# Mutations in a minibinder against cytochrome c

The target is cytochrome c.

Target sequence: MIMRKVLLTATLAATCWAGVAQAAMKPDDAIVARKAVMRVIGLNFGPLGAMVKGKVPFNQEVFKANTQRLKLVSEMPVEKYFPKGSETGKGTTVTQDVWNEWDEFEEGLKKWRMELSKLADVAQSGDEAAMRKQFAATAKTCKGCHDDFREKK

Starting binder sequence: SEEEVEEQIEDFIEEFGITPSEFWDWFFDYLFLDEPPKDPGIDPEEVDELLDENAENPAFWLVIFDFFWFQ

Computed backbone of the complex, before any changes:
């Protein structure tokens, strides 16, 4: 009786260890994850563009709240959503250049995070001219990465 | 709804005879960088109408970024 309980405990420990080793994100799950991140970014970033362009009234509280959310989203480990094997699959538009130029890709993410952090800081000030200028700087990092790494159709 | 917005954008793209990627590049430059691209010959007034109808609609931003953004 005691020996059987010990064997069951050891077997469960071994299977738990194997389960932890499989926690790495599968390519199809990575594609879903990065698409979800982009949807959240769009939901928060798009309305800011409309404010800056003058299509909706400029609202400092909304601008500040959205940039704080965008800053938090930018701190997600987005690099982990681009595992090798996820360059092909249903619903992805990335090119091989992400992996061929991985250091450039990571630097683009770093620059994007830096400009978003600056945007969130400026948004707290309520200085609309500074907010518009920093918004454009932040938007350029988005365009730069997409020009380099997104498939053109 | 997202479906209605998607159809609206697809009709817009077809009207100008451009690809989705060309529309996105123009739209991004126009809205976020305050610069229209040099081509295609999209009429900014038509884009302003699209924005006037949709800028406060969350579904619009979900569709725009889902179709045309980095995935």
């Amino acid at each position: 009786m005691i020996m059987r309980k010990v064997l069951l405990t050891a077997t469960l420990a071994a299977t738990c260890w194997a389960g932890v080793a499989q926690a790495a994100m599968k390519p199809d799950d990575a594609i879903v994850a990065r698409k979800a991140v982009m949807r959240v970014i769009g939901l928060n970033f798009g309305p800011l563009g409309a404010m800056v362009k003058g299509k909706v009234p400029f609202n400092q509280e909304v601008f500040k709240a959205n940039t704080q959310r965008l800053k938090l989203v930018s701190e997600m480990p987005v690099e982990k959503y681009f595992p090798k094997g996820s360059e092909t699959g249903k619903g992805t538009t990335v090119t091989q250049d992400v992996w061929n130029e991985w250091d450039e890709f990571e630097e683009g993410l770093k620059k994007w995070r830096m400009e978003l952090s600056k945007l969130a800081d400026v948004a707290q000030s309520g200085d609309e001219a500074a907010m518009r200028k920093q918004f454009a700087a932040t938007a350029k990092t988005c365009k730069g990465c997409h020009d380099d790494f997104r498939e053109k159709k | 709804s997202e479906e209605e917005v998607e159809e609206q954008i697809e009709d817009f793209i077809e009207e100008f005879g451009i690809t989705p990627s060309e529309f996105w590049d123009w739209f991004f430059d126009y809205l976020f960088l305050d610069e229209p691209p040099k081509d295609p010959g999209i009429d900014p007034e038509e884009v302003d109408e699209l924005l006037d109808e949709n800028a406060e609609n969350p579904a619009f931003w979900l569709v725009i970024f889902d179709f045309f953004w980095f995935q």

Every structure here is a prediction, and every statement about binding is inferred from those structures rather than measured.

## Variant 1: E2D/D34Y/D48W

For binding to the target, E2D/D34Y/D48W is predicted to be strongly detrimental. In the starting binder, all three positions form salt bridges: E2 in helix 1 with the target's R39, loop residue D34 with its K53, and D48 in helix 3 with its K55. The mutations shorten one acid and replace two with aromatics, and the variant cannot be placed reliably on the target. Lost charge pairing is a plausible cause, though no single mutation can be blamed. The starting design stays.

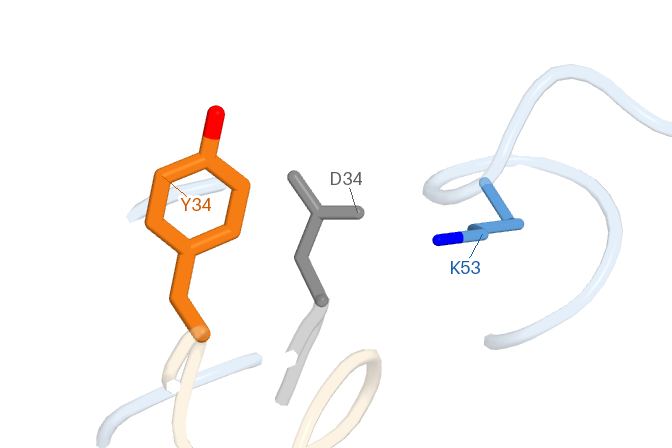
D34Y near the target's K53, with the variant laid onto the earlier design's pose, the old side chain in gray, the new one in orange and the target in blue. Only one of the repeated predictions is pictured each time, with dashes for its possible hydrogen bonds; the discussion ignores those that don't recur across predictions.

## Variant 2: F65L

Computationally, the binder carrying F65L compares unfavorably with the starting design. F65, in helix 4, lies against the target's G42. Glycine has no side chain, so it leaves a shallow surface that a flat ring can cover. Leucine still reaches G42 but probably covers it less well. The binder's T19 also loses a hydrogen bond to the backbone of the target's K153. F65 is retained.

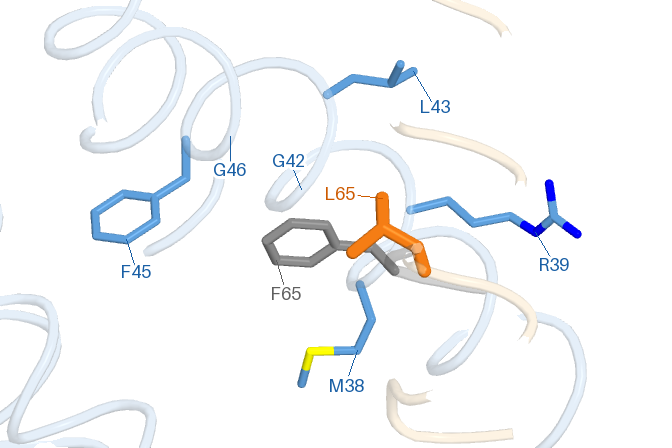
F65L beside the target's G42, with M38, R39, L43, F45 and G46 around it.

## Variant 3: L31V

L31V probably makes a better binder, according to the model. L31, in helix 2, rests on the target's G49 and K53, whereas the shorter valine only grazes them. The contacts do not explain the gain, although a smaller side chain may let its neighbors settle more comfortably. This variant becomes the best design so far, and V31 is carried forward.

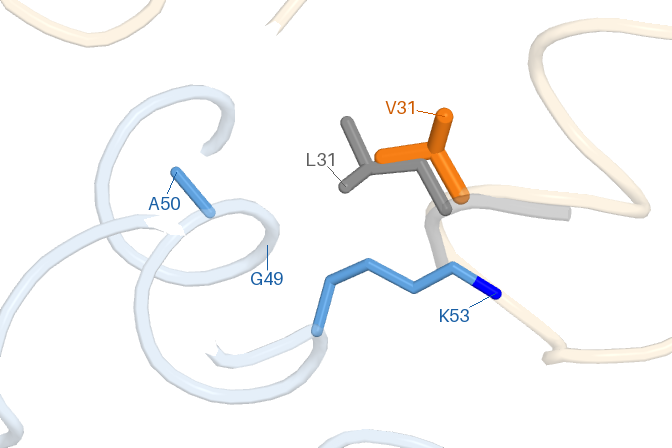
L31V next to the target's G49, A50 and K53.

## Variant 4: L33Y

Adding L33Y to the binder is expected to weaken binding. L33, in helix 2, fits against the target's A139, K140 and K143. Lysines have long hydrocarbon stems beneath their charged tips, so this patch can accommodate an aliphatic side chain. Tyrosine keeps only the contact with K140, which suggests that its rigid ring fits the patch poorly. L33 stays.

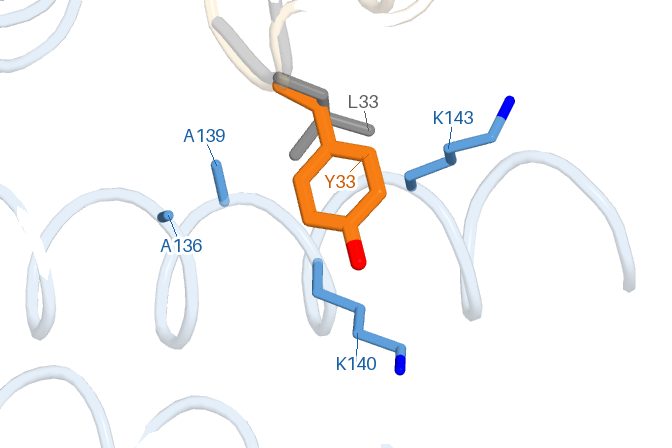
L33Y with the target's A136, A139, K140 and K143.

## Variant 5: L62I/F67L/F68Y

For binding to the target, L62I/F67L/F68Y is predicted to be beneficial. All three positions lie in helix 4. Isoleucine at 62 packs on the target's R39 and L43, just as leucine did, and neither residue at 67 touches the target consistently. F68 made a hydrogen bond through its backbone to the target's R150, while Y68 only brushes H146 and R150.

Nearby, the binder's D66 gains a backbone hydrogen bond to the target's K35. The helix may sit a little differently, but the improvement cannot be assigned to any one mutation. All three join V31 in the best design so far.

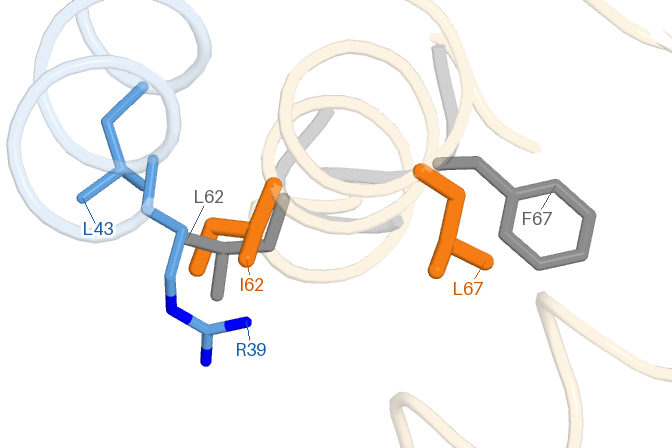
L62I and F67L, shown with the target's R39 and L43.

## Variant 6: Y68K

Computationally, the binder carrying Y68K fares far worse than the best design so far. Tyrosine lightly touches the target's H146 and R150, but lysine finds no lasting partner. The binder's W69 also loses its packing on the target's M38 and C142, and T19 loses its hydrogen bond to the K153 backbone. A positive charge is probably unwelcome near R150, and the ring may have helped to position W69. Y68 is retained.

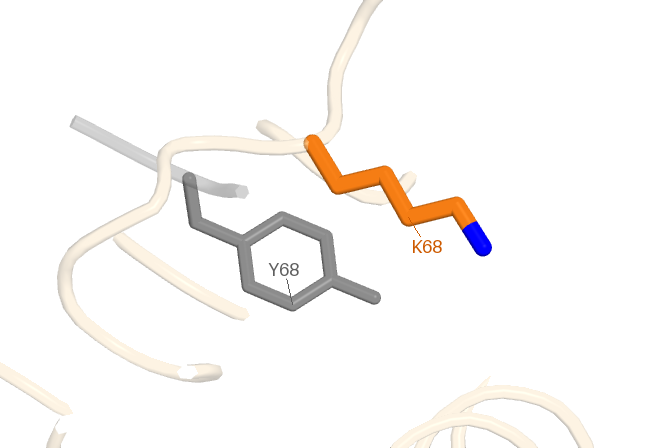
Y68K, with the old binder laid onto the new pose and no target residue close enough to be drawn.

## Variant 7: L33F/W61Y/I62Y

The model marks L33F/W61Y/I62Y as probably a much worse binder. Beforehand, the binder's L33 packs on the target's A139, K140 and K143, while in helix 4, W61 covers G46 and P47, and I62 meets R39 and L43. The variant has no trustworthy pose from which to read new contacts. Two aliphatic side chains become rings and a large ring shrinks, so the fit could suffer in several places. None of these mutations is kept.

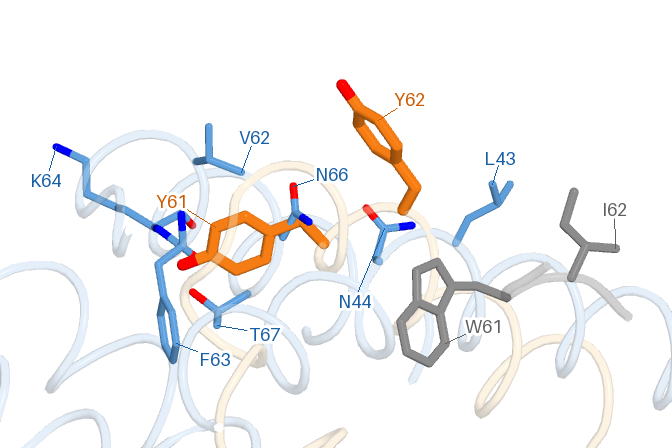
W61Y and I62Y, with the variant laid onto the earlier design's pose, near target residues including L43, N44, F63 and T67.

## Variant 8: W24L

Adding W24L should make binding weaker, by the prediction. In the best design so far, W24 in helix 2 packs against the target's H146, and leucine makes no persistent contact in its place. The binder's D66 loses its backbone hydrogen bond to the target's K35. New packing of the binder's D29 on K143 and Y68 on H146 apparently does not compensate. The reach of the indole ring seems to matter, and W24 stays.

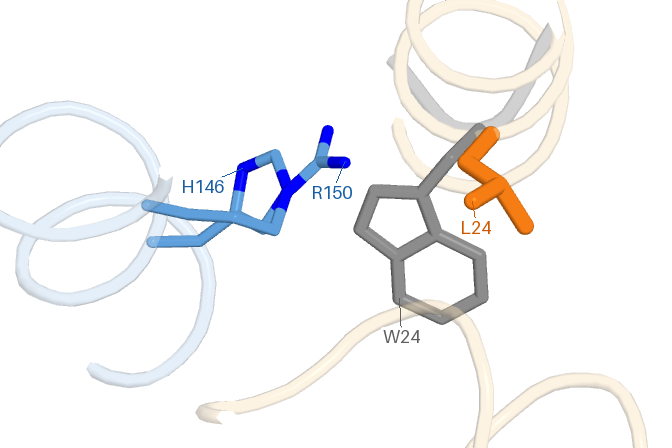
W24L near the target's H146 and R150.

## Variant 9: Y68R

For binding to the target, Y68R is predicted to be detrimental. Arginine makes more contact than the lightly touching tyrosine: it hydrogen bonds to the side chain and backbone of the target's H146 and packs on H146 and R150. However, it also brings its positive charge close to that of R150. The binder's T19 loses its contacts with the target's K153, and D66 loses its backbone hydrogen bond to K35.

Charge repulsion would fit both Y68K and Y68R, with arginine's hydrogen bonds perhaps softening the penalty. Y68 is kept.

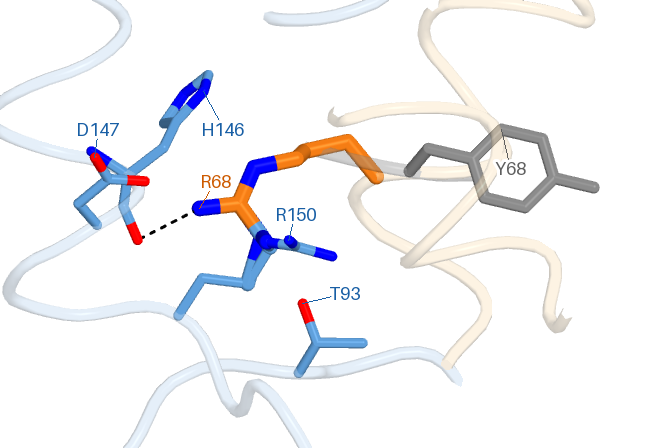
Y68R among the target's T93, H146, D147 and R150.

## Variant 10: Q71N

Computationally, the binder carrying Q71N compares favorably with the best design so far. Q71, the binder's last residue, hydrogen bonds through its backbone to the target's T93. With asparagine, those bonds persist, the backbone also bonds to R34 and T92, and the residue packs on R34, K35 and M38. The binder's F70 gains packing on the target's F149, although T19 loses its hydrogen bond to K153.

Asparagine is one methylene group shorter than glutamine, which may let the tail tuck in more closely. This variant becomes the best design so far, and N71 is carried forward.

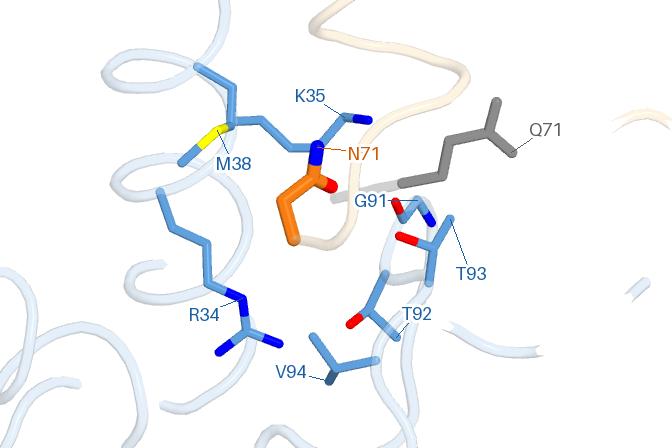
Q71N, with the old binder laid onto the new pose, beside the target's R34, K35, M38 and the G91 to V94 loop.

## Variant 11: F65Y

F65Y is predicted to give a much worse binder. Both rings pack on the target's I41 and G42, but the binder's tail loosens: F70 leaves the target's H146, and N71 loses its packing on M38 and its backbone-to-backbone bond with T93. The binder's D25 does gain a salt bridge with R150.

The added hydroxyl may be hard to accommodate on this nonpolar surface. Taken with F65L, the result suggests that the site suits a flat ring with no polar group. F65 stays.

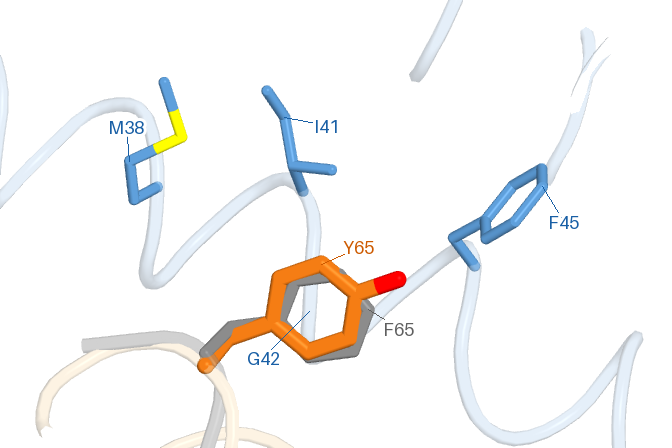
F65Y against the target's I41 and G42, with M38 and F45 nearby.

## Variant 12: D48Y

Adding D48Y is expected to loosen binding. D48, in helix 3, both packs on the target's K55 and forms a salt bridge with it. Tyrosine lies against K53 and K55 but cannot pair with their charges. The binder's D52 gains packing on K55, while its Y30 loses packing on K53. Charge pairing appears to be worth more here than added surface, and D48 is retained.

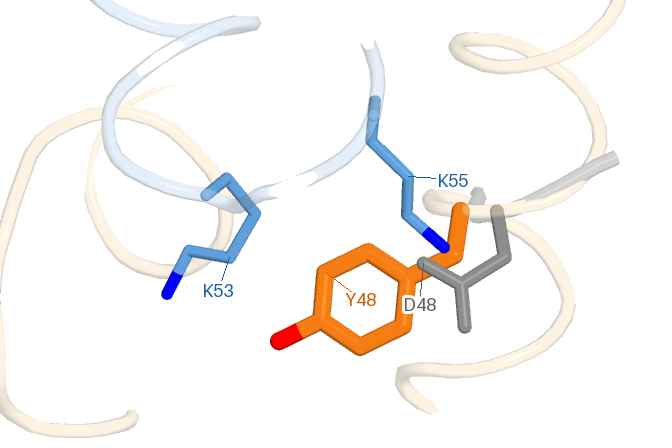
D48Y beside the target's K53 and K55.

## Variant 13: I42V

For binding to the target, I42V is predicted to be neutral. Position 42 lies in a binder loop, and neither side chain makes steady contact with the target. The binder's P20 picks up packing on the target's K153, with no clear benefit. This is unsurprising for a conservative change away from the interface, and I42 stays.

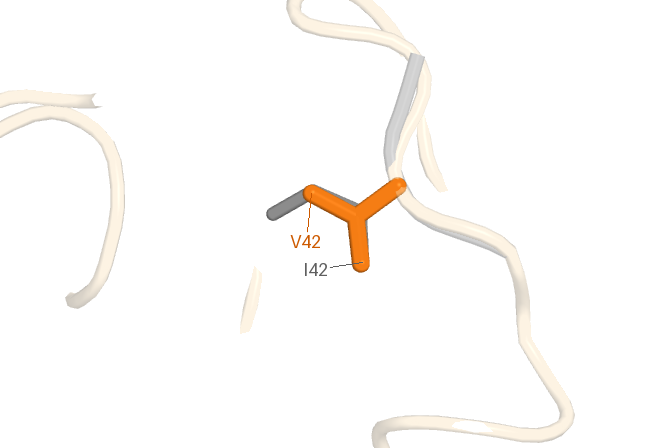
I42V, with no target residue close enough to be drawn.

## Variant 14: D34N

Computationally, the binder carrying D34N falls behind the best design so far. Loop residue D34 forms a salt bridge with the target's K53, and asparagine reduces this to a hydrogen bond. Because the two side chains are nearly the same size and shape, the comparison points to the negative charge as the useful feature. D34 is kept.

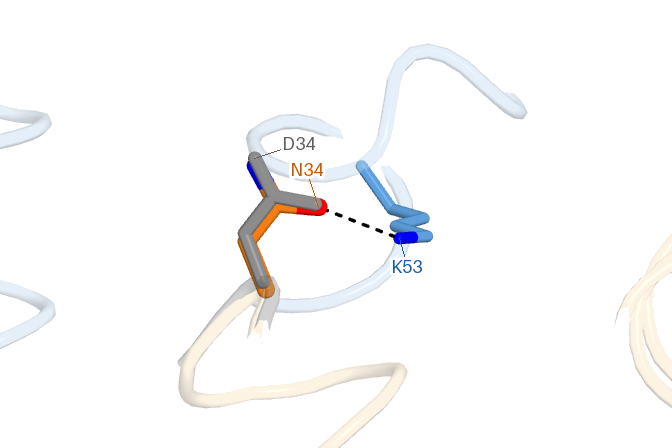
D34N next to the target's K53.

## Variant 15: D34G

The prediction for D34G is a much worse binder. Glycine gives up the salt bridge and has no lasting contact with the target. The binder's N71 also loses its backbone-to-backbone bond with the target's T93, although S21 gains hydrogen bonds to the backbones of E151 and K153.

The predicted order at position 34 is aspartate, asparagine, then glycine, matching a salt bridge, a hydrogen bond and no contact. Glycine may also make the loop too flexible. D34 stays.

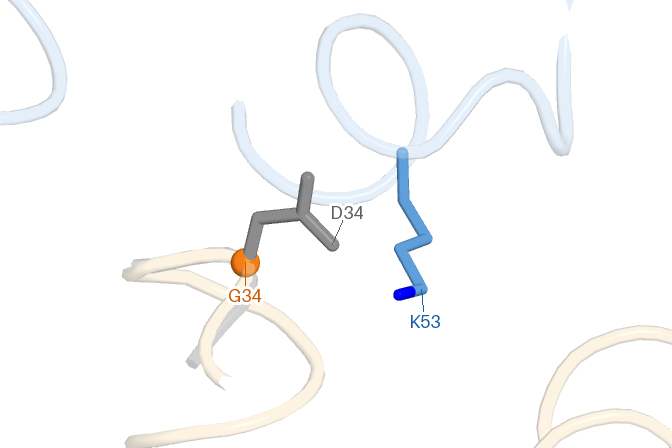
D34G near the target's K53.

## Variant 16: W24V/Y30L/W69F

Adding W24V/Y30L/W69F is predicted to weaken binding. In helix 2, W24 packs on and hydrogen bonds to the target's H146, whereas valine only skims R150. In the same helix, L30 keeps the backbone hydrogen bond to the target's K53 but loses tyrosine's packing there. In the tail, F69 retains tryptophan's contacts with the target's M38, H146 and T93 but no longer reaches C142. The binder's N71 also loses packing on R34.

Each smaller side chain gives up some contact. The result agrees with W24L, but the three contributions cannot be separated, and none of the mutations is kept.

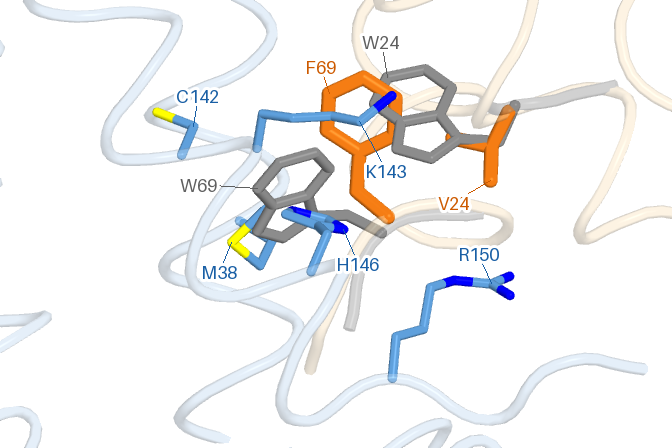
W69F and W24V with the target's M38, C142, K143, H146 and R150.

## The final design

The best design overall is variant 10, which carries L31V/L62I/F67L/F68Y/Q71N. Its predicted binding is far better than that of the starting design, and its interface is modelled with confidence.

Final binder sequence: SEEEVEEQIEDFIEEFGITPSEFWDWFFDYVFLDEPPKDPGIDPEEVDELLDENAENPAFWIVIFDLYWFN

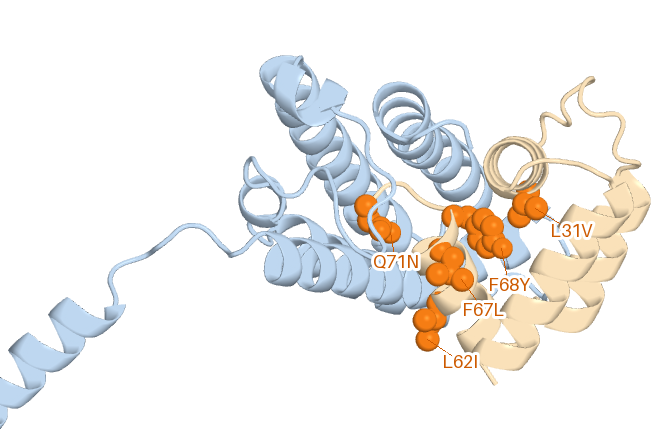
The whole final complex, with the target in pale blue, the binder in pale orange and the side chains that differ from the start as orange spheres.

## What this target wants from a binder

The predictions favor a nonpolar center with well-fitted side chains. The binder's F65 covers the target's I41 and G42, and neither leucine nor tyrosine replaces it well. W24 supplies a large ring against the target's H146, while L33 suits the patch formed by A139, K140 and K143. The binder's F28, F32, W61, I62, W69 and F70 add further packing, though none was tested alone. At position 31, valine is preferred to leucine.

Around this center, the predictions favor acids facing the target's basic residues. The evidence is clearest for the binder's D34 with K53 and D48 with K55, and E2, D29, D52 and D66 also form salt bridges. At the binder's C-terminus, the short amide N71 is favored, with its backbone bonded to the target's R34, T92 and T93.

The changes to avoid, by these predictions, are removing the charge at 34 or 48, placing a positive charge at 68 near the target's R150, shrinking W24, and putting tyrosine at 33 or 65.